# Antibody Fv variants against the Pseudomonas protease inhibitor Inh

Target, protease inhibitor Inh: MASSLVLPSRESLAGQWQLSSSSSPARTCVLELAAQPPMLTGDLECATELLGERPSGWEPTPDGLWLFDQQGSGLVHLNRDGAGYSVSRQQGELTLGRKSRD

Starting Fv, numbered sequentially along each chain: VH: QVQLVQSGAEVKKPGSSVKVSCKASGYSSTYLNINWVRQAPGQGLEYLGIIVEVLETINYNEKFKGRVTITADKSTSTAYMELSSLRSEDTAVYYCARLKGYDRGGSKDYAVWGQGTMVTVSS VL: DVVMTQSPLSLPVTLGQPASISCRSSQSLVSSVGKNKLYWFQQRPGQSPRRLIYQASIRASGVPDRFSGSGSGTDFTLKISRVEAEDVGVYYCMQNYQYPFTFGQGTKLEIK

All structures and outcomes described here were computed, and none was measured.

## Heavy S29 to Y and S107 to P

Modeling suggested that, with heavy S to Y at position 29 and S to P at position 107, the binder gained greatly in affinity. Neither serine had made a steady contact. Heavy Y29 in CDR-H1 now lay against target W66, and heavy P107 in CDR-H3 against target L75. Covering these hydrophobic residues probably outweighed the polar bonds that heavy K100 and Y102 lost to target E53. This mutant became the working design.

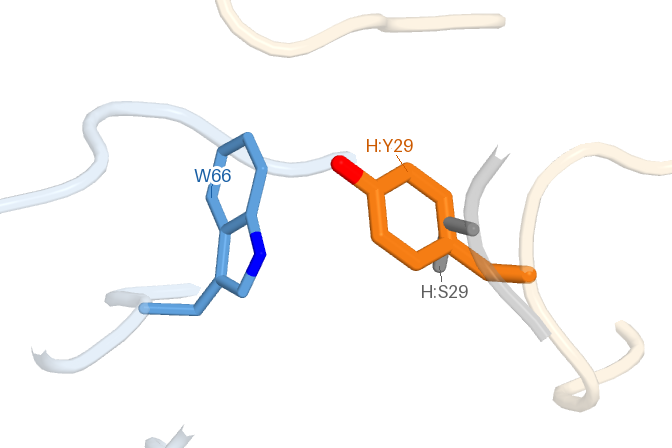
Heavy S to Y at position 29 beside target W66, with the old side chain gray, the new one orange and the target blue. In every panel, a dashed line is a polar contact in that particular model; the discussion ignores those that don't recur across predictions.

## Heavy D103 to I and R104 to T

Carrying heavy D to I at position 103 and R to T at position 104, the binder was predicted to bind more weakly than the working design. In CDR-H3, R104 had formed a salt bridge with target D63, rested against target W66 and H77, and hydrogen-bonded to the latter. Threonine only grazed W66 and the isoleucine found no steady partner, so losing the long, charged arginine was the likely cost.

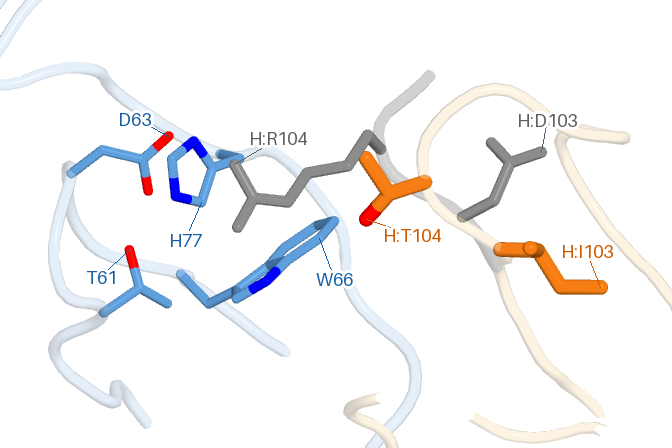
The substitutions at heavy positions 103 and 104, with target T61, D63, W66 and H77.

## Heavy V52 to Q and light S32 to R

The form with heavy V to Q at position 52 and light S to R at position 32 was computed to perform far worse than the working design. Heavy V52 in CDR-H2 had touched target Q71, and light S32 in CDR-L1 had hydrogen-bonded to target E45. Larger side chains may not have fitted, but the mutant could not be placed reliably on the target.

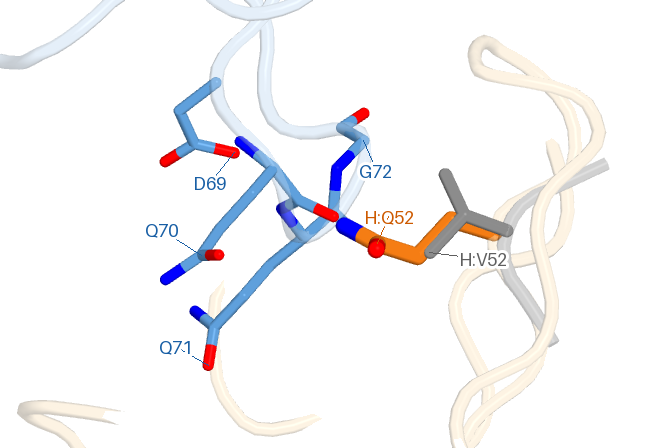
Heavy V to Q at position 52, laid onto the earlier pose near target Q70 and Q71.

## Heavy Y31 to T and G101 to K

Modeling indicated that heavy Y to T at position 31 with G to K at position 101 lowered affinity. In CDR-H1, Y31 had leaned on target E59 and hydrogen-bonded to it, whereas threonine made no lasting contact. Heavy K101 kept glycine's backbone hydrogen bond to target S73, which pointed to the missing ring as the likelier cause.

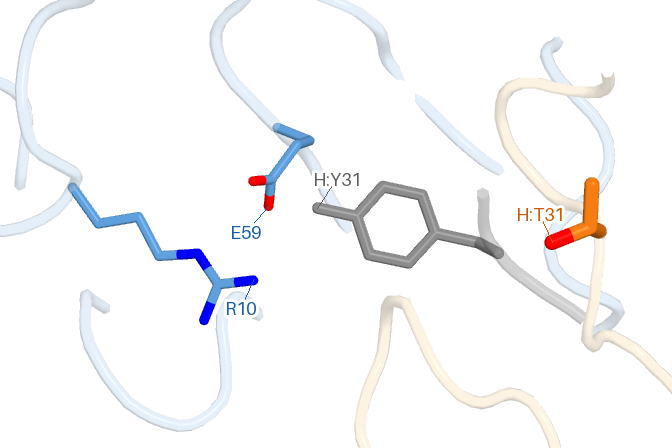
Heavy Y to T at position 31, with target R10 and E59.

## Heavy Y31 to H and Y102 to K

With heavy Y to H at position 31 and Y to K at position 102, the predicted interaction roughly matched that of the working design, which was kept. Histidine only brushed target E59. Heavy Y102 had lain against target W66, F68, S73 and G74, while lysine made backbone hydrogen bonds to the last two, perhaps offsetting the lost packing.

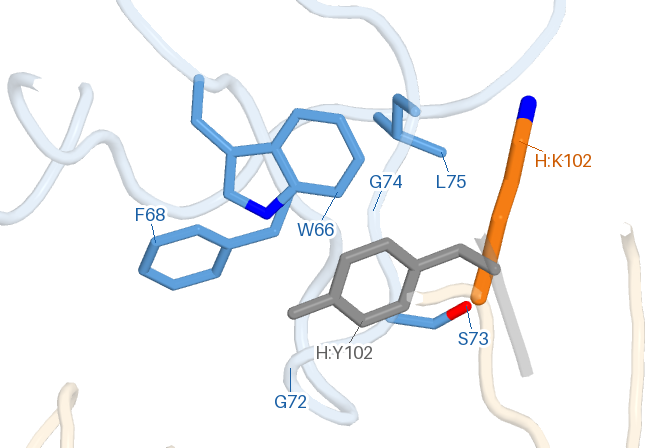
Heavy Y to K at position 102, with target W66, F68, S73 and G74.

## Heavy L55 to K and light K35 to Y

The mutant with heavy L to K at position 55 and light K to Y at position 35 fared far worse in prediction than the working design. Heavy L55 in CDR-H2 had nestled against target S56, G57 and Q70. Light K35 in CDR-L1 had bonded to the target G52 backbone and paired with target E53, a salt bridge that tyrosine cannot make. No dependable pose emerged to show which substitution mattered more.

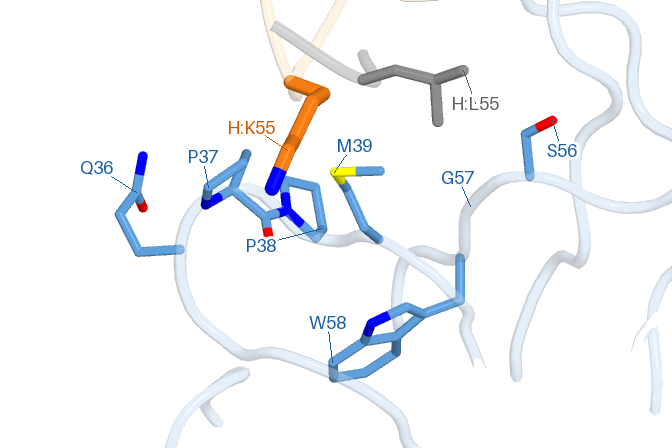
Heavy L to K at position 55, laid onto the earlier pose near target S56 and G57.

## Heavy P107 to G and light S32 to T

Modeling suggested that the binder lost affinity upon heavy P to G at position 107 and light S to T at position 32. Glycine gave up proline's contact with target L75 and may have loosened CDR-H3. Light T32 lacked serine's hydrogen bond to target E45 and only skimmed target T48. Either loss could have been responsible.

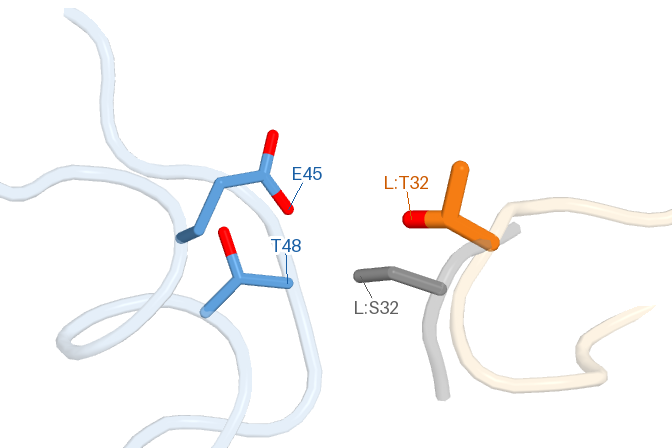
Light S to T at position 32, with target E45 and T48.

## Heavy E53 to T and light N96 to D

Carrying heavy E to T at position 53 and light N to D at position 96, the binder formed a stronger predicted interaction than the working design. In CDR-L3, N96 had hardly reached target Q71, whereas aspartate hydrogen-bonded to it. Heavy position 53 had no steady contact before or after, though removing a charge there may have suited this largely acidic site. Heavy K100 also regained its salt bridge with target E53. Both substitutions were carried forward.

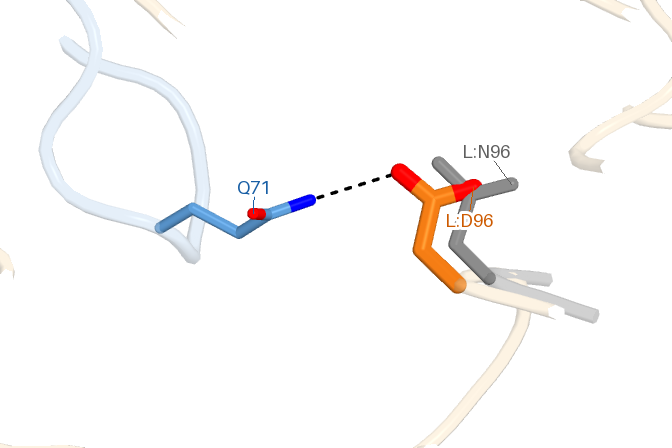
Light N to D at position 96, with target Q71.

## Heavy Y31 to M and K100 to D

The form with heavy Y to M at position 31 and K to D at position 100 was predicted to perform far worse than the working design. In CDR-H3, K100 had bridged target E53 and D69. Aspartate hydrogen-bonded to the target G74 backbone but lost both salt bridges, and was probably repelled by those acids. Methionine also dropped tyrosine's contacts with target E59 and F68.

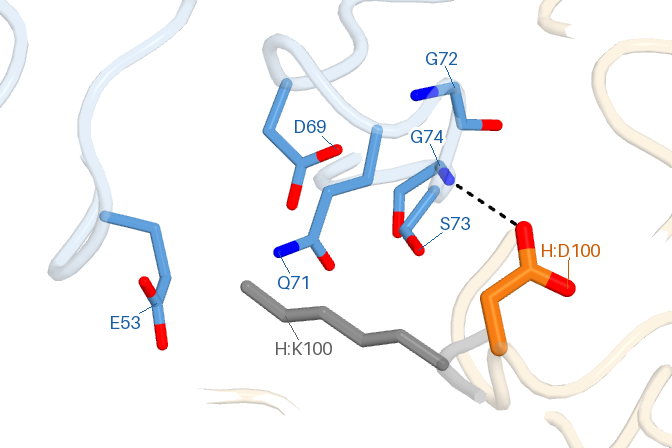
Heavy K to D at position 100, with target E53, D69, S73 and G74.

## Heavy N33 to K and K100 to N

Modeling pointed to a large loss of affinity upon heavy N to K at position 33 and K to N at position 100. Heavy N33 had hydrogen-bonded to the target Q71 backbone, and a neutral residue at heavy position 100 could not supply lysine's salt bridges. With no trustworthy pose, these remained possible causes only.

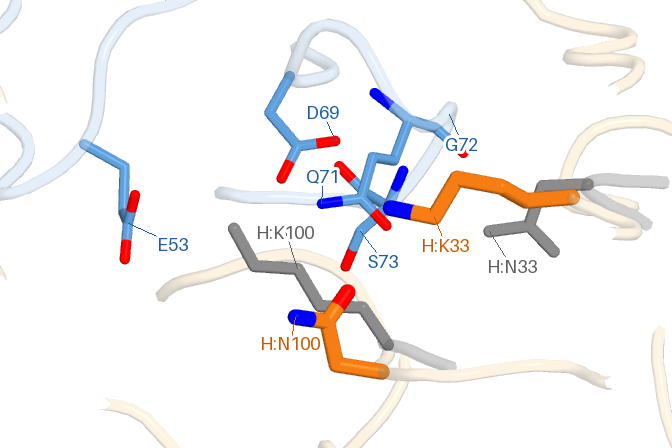
The substitutions at heavy positions 33 and 100, laid onto the earlier pose near target E53, D69 and Q71.

## Heavy R104 to P and light A60 to D

With heavy R to P at position 104 and light A to D at position 60, the computed interaction was weaker than that of the working design. Proline still touched target W66 but lost arginine's hold on target D63 and H77. That seemed the likelier cause, since light position 60 in CDR-L2 made no steady contact in either form.

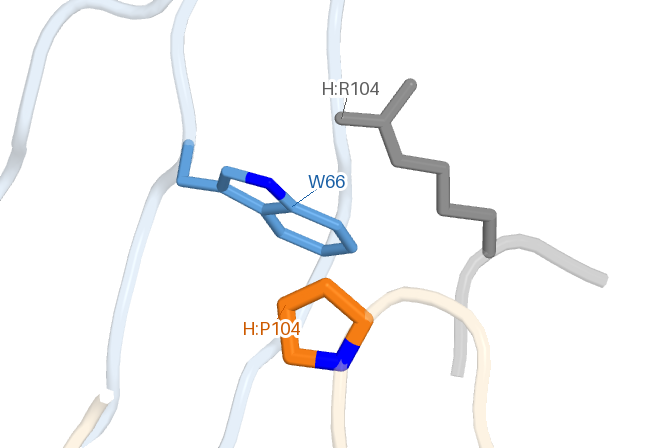
Heavy R to P at position 104 beside target W66, with the old binder laid onto the new pose.

## Heavy Y31 to F and R104 to L

The mutant with heavy Y to F at position 31 and R to L at position 104 performed far worse in modeling than the working design. The binder shifted, and leucine met target V76 in place of D63, W66 and H77. Phenylalanine held neither target E59 nor F68, which could have reflected the shift as much as the missing hydroxyl.

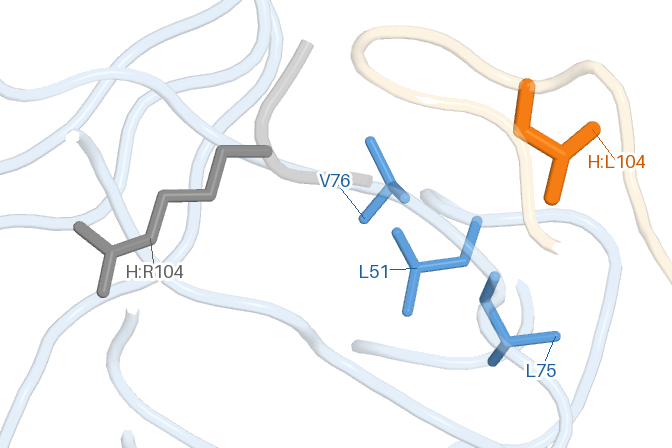
Heavy R to L at position 104 near target L51, L75 and V76, with the old binder laid onto the new pose.

## Heavy E56 to Q and light S31 to T

Modeling suggested that the binder gained affinity upon heavy E to Q at position 56 and light S to T at position 31. In CDR-H2, glutamine gave up a salt bridge with target R10, kept the hydrogen bond to target Q36, and extended its packing from target P38 to P37 as well. A neutral amide may have been easier to bury against these prolines. Light position 31 had no steady contact either way. This mutant became the working design.

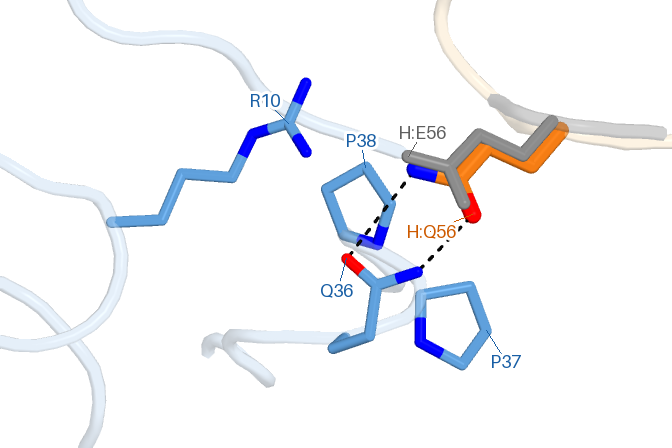
Heavy E to Q at position 56, with target R10, Q36, P37 and P38.

## Heavy Y31 to H and light Y97 to L

Carrying heavy Y to H at position 31 and light Y to L at position 97, the binder was expected to bind about as well as the working design. Histidine lost contact with target F68 but stayed against target E59 and hydrogen-bonded to it, apparently an even trade. Both residues at light position 97 merely grazed target Q70. Neither substitution was kept.

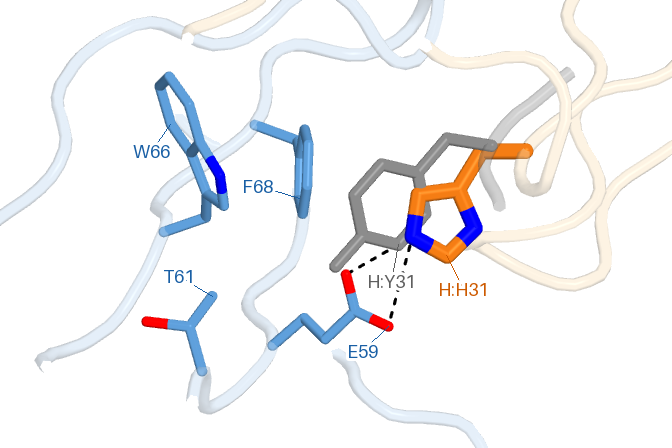
Heavy Y to H at position 31, with target E59, T61, W66 and F68.

## Heavy N33 to P and L55 to V

The form with heavy N to P at position 33 and L to V at position 55 was predicted to do far worse than the working design. Proline could not donate asparagine's hydrogen bond to the target Q71 backbone, and valine may have been too short to span target S56, G57 and Q70. The pose was too uncertain to confirm either explanation.

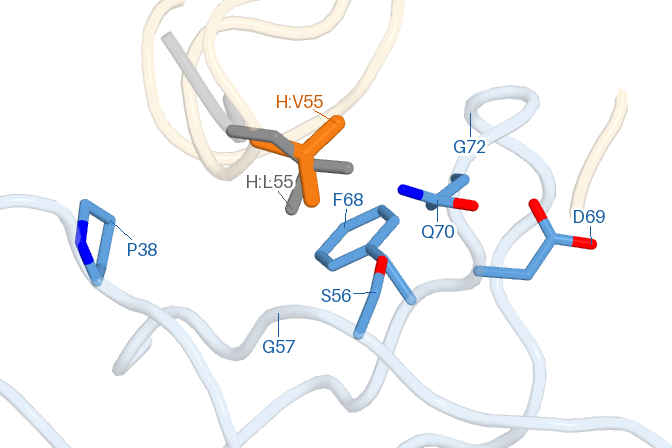
Heavy L to V at position 55, with target S56, G57 and Q70.

## Heavy V52 to I and light I58 to K

Modeling indicated that affinity fell upon heavy V to I at position 52 and light I to K at position 58. Heavy I52 touched target Q71 as valine had, and light position 58 in CDR-L2 had no steady partner in either form. Light Y99 lost its packing against target Q70, but the contacts gave no clear explanation.

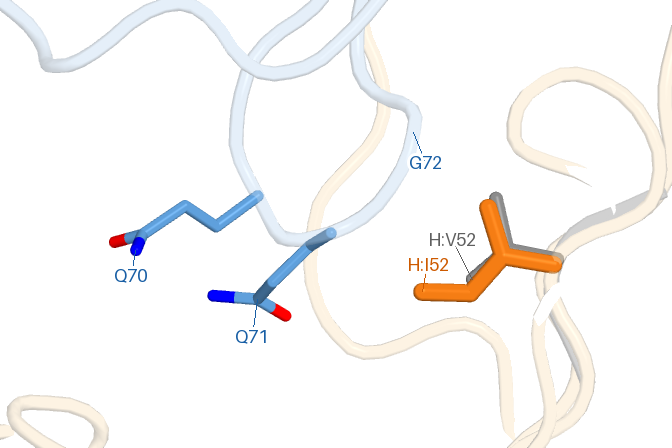
Heavy V to I at position 52, with target Q70, Q71 and G72.

## Heavy G101 to L and K108 to Y

With heavy G to L at position 101 and K to Y at position 108, the predicted interaction was far weaker than that of the working design. Leucine lost the backbone hydrogen bond to target S73, and neighboring heavy Y102 came off target W66. Heavy position 108 made no steady contact before or after. Since lysine at heavy position 101 had preserved that bond, a change in loop shape seemed likelier than size alone.

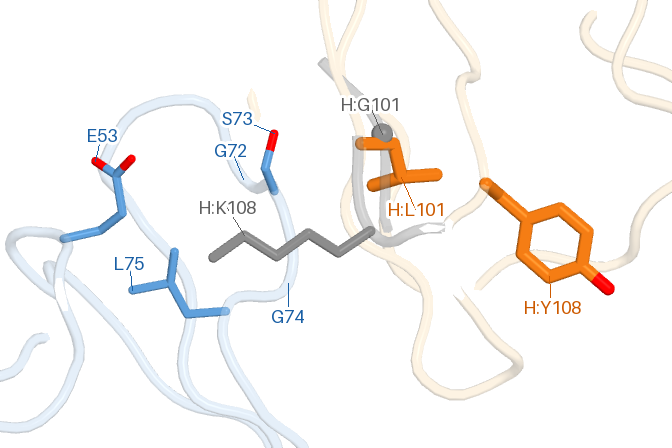
The substitutions at heavy positions 101 and 108, with target E53, S73 and L75.

## The final design

The best design carried heavy Y29, T53, Q56 and P107 with light T31 and D96. It was predicted to bind far better than the start, with a confidently modeled interface.

Final sequence: VH: QVQLVQSGAEVKKPGSSVKVSCKASGYSYTYLNINWVRQAPGQGLEYLGIIVTVLQTINYNEKFKGRVTITADKSTSTAYMELSSLRSEDTAVYYCARLKGYDRGGPKDYAVWGQGTMVTVSS VL: DVVMTQSPLSLPVTLGQPASISCRSSQSLVTSVGKNKLYWFQQRPGQSPRRLIYQASIRASGVPDRFSGSGSGTDFTLKISRVEAEDVGVYYCMQDYQYPFTFGQGTKLEIK

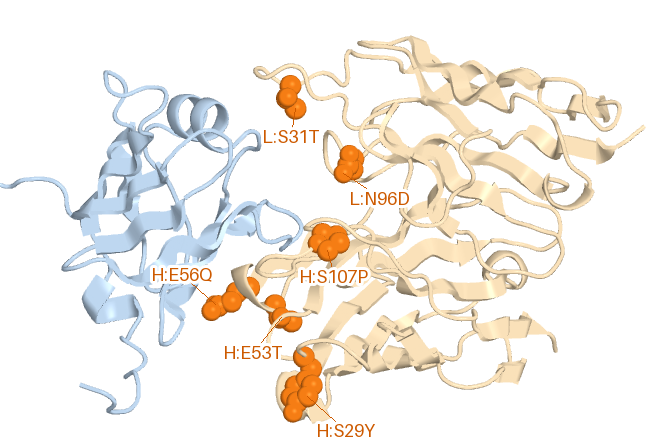
The final complex, with the target pale blue, the binder pale orange and the side chains that differ from the start as orange spheres.

## What the predictions favored against Inh

The predictions favored positive side chains facing the target's acids: heavy K100 at target E53 and D69, light K35 and K37 at target E53, and heavy R104 at target D63, where it also covered target W66 and H77. Hydrophobic additions at heavy 29 and 107 helped as a tyrosine and proline pair. Heavy 31 suited a polar ring, tyrosine or histidine, against target E59.

Around target Q70 and Q71, the favored residues were heavy V52 and L55 for packing, and heavy N33 and light D96 for hydrogen bonds. Neutral heavy Q56 suited target Q36 to P38, and small light S32 suited target E45.

The predictions argued against removing the charge at heavy 100 or 104, enlarging heavy V52, replacing heavy N33, heavy L55 or light S32, and disturbing the backbone bond from heavy 101 to target S73. Because every mutant paired two substitutions, each single-position preference remained an inference.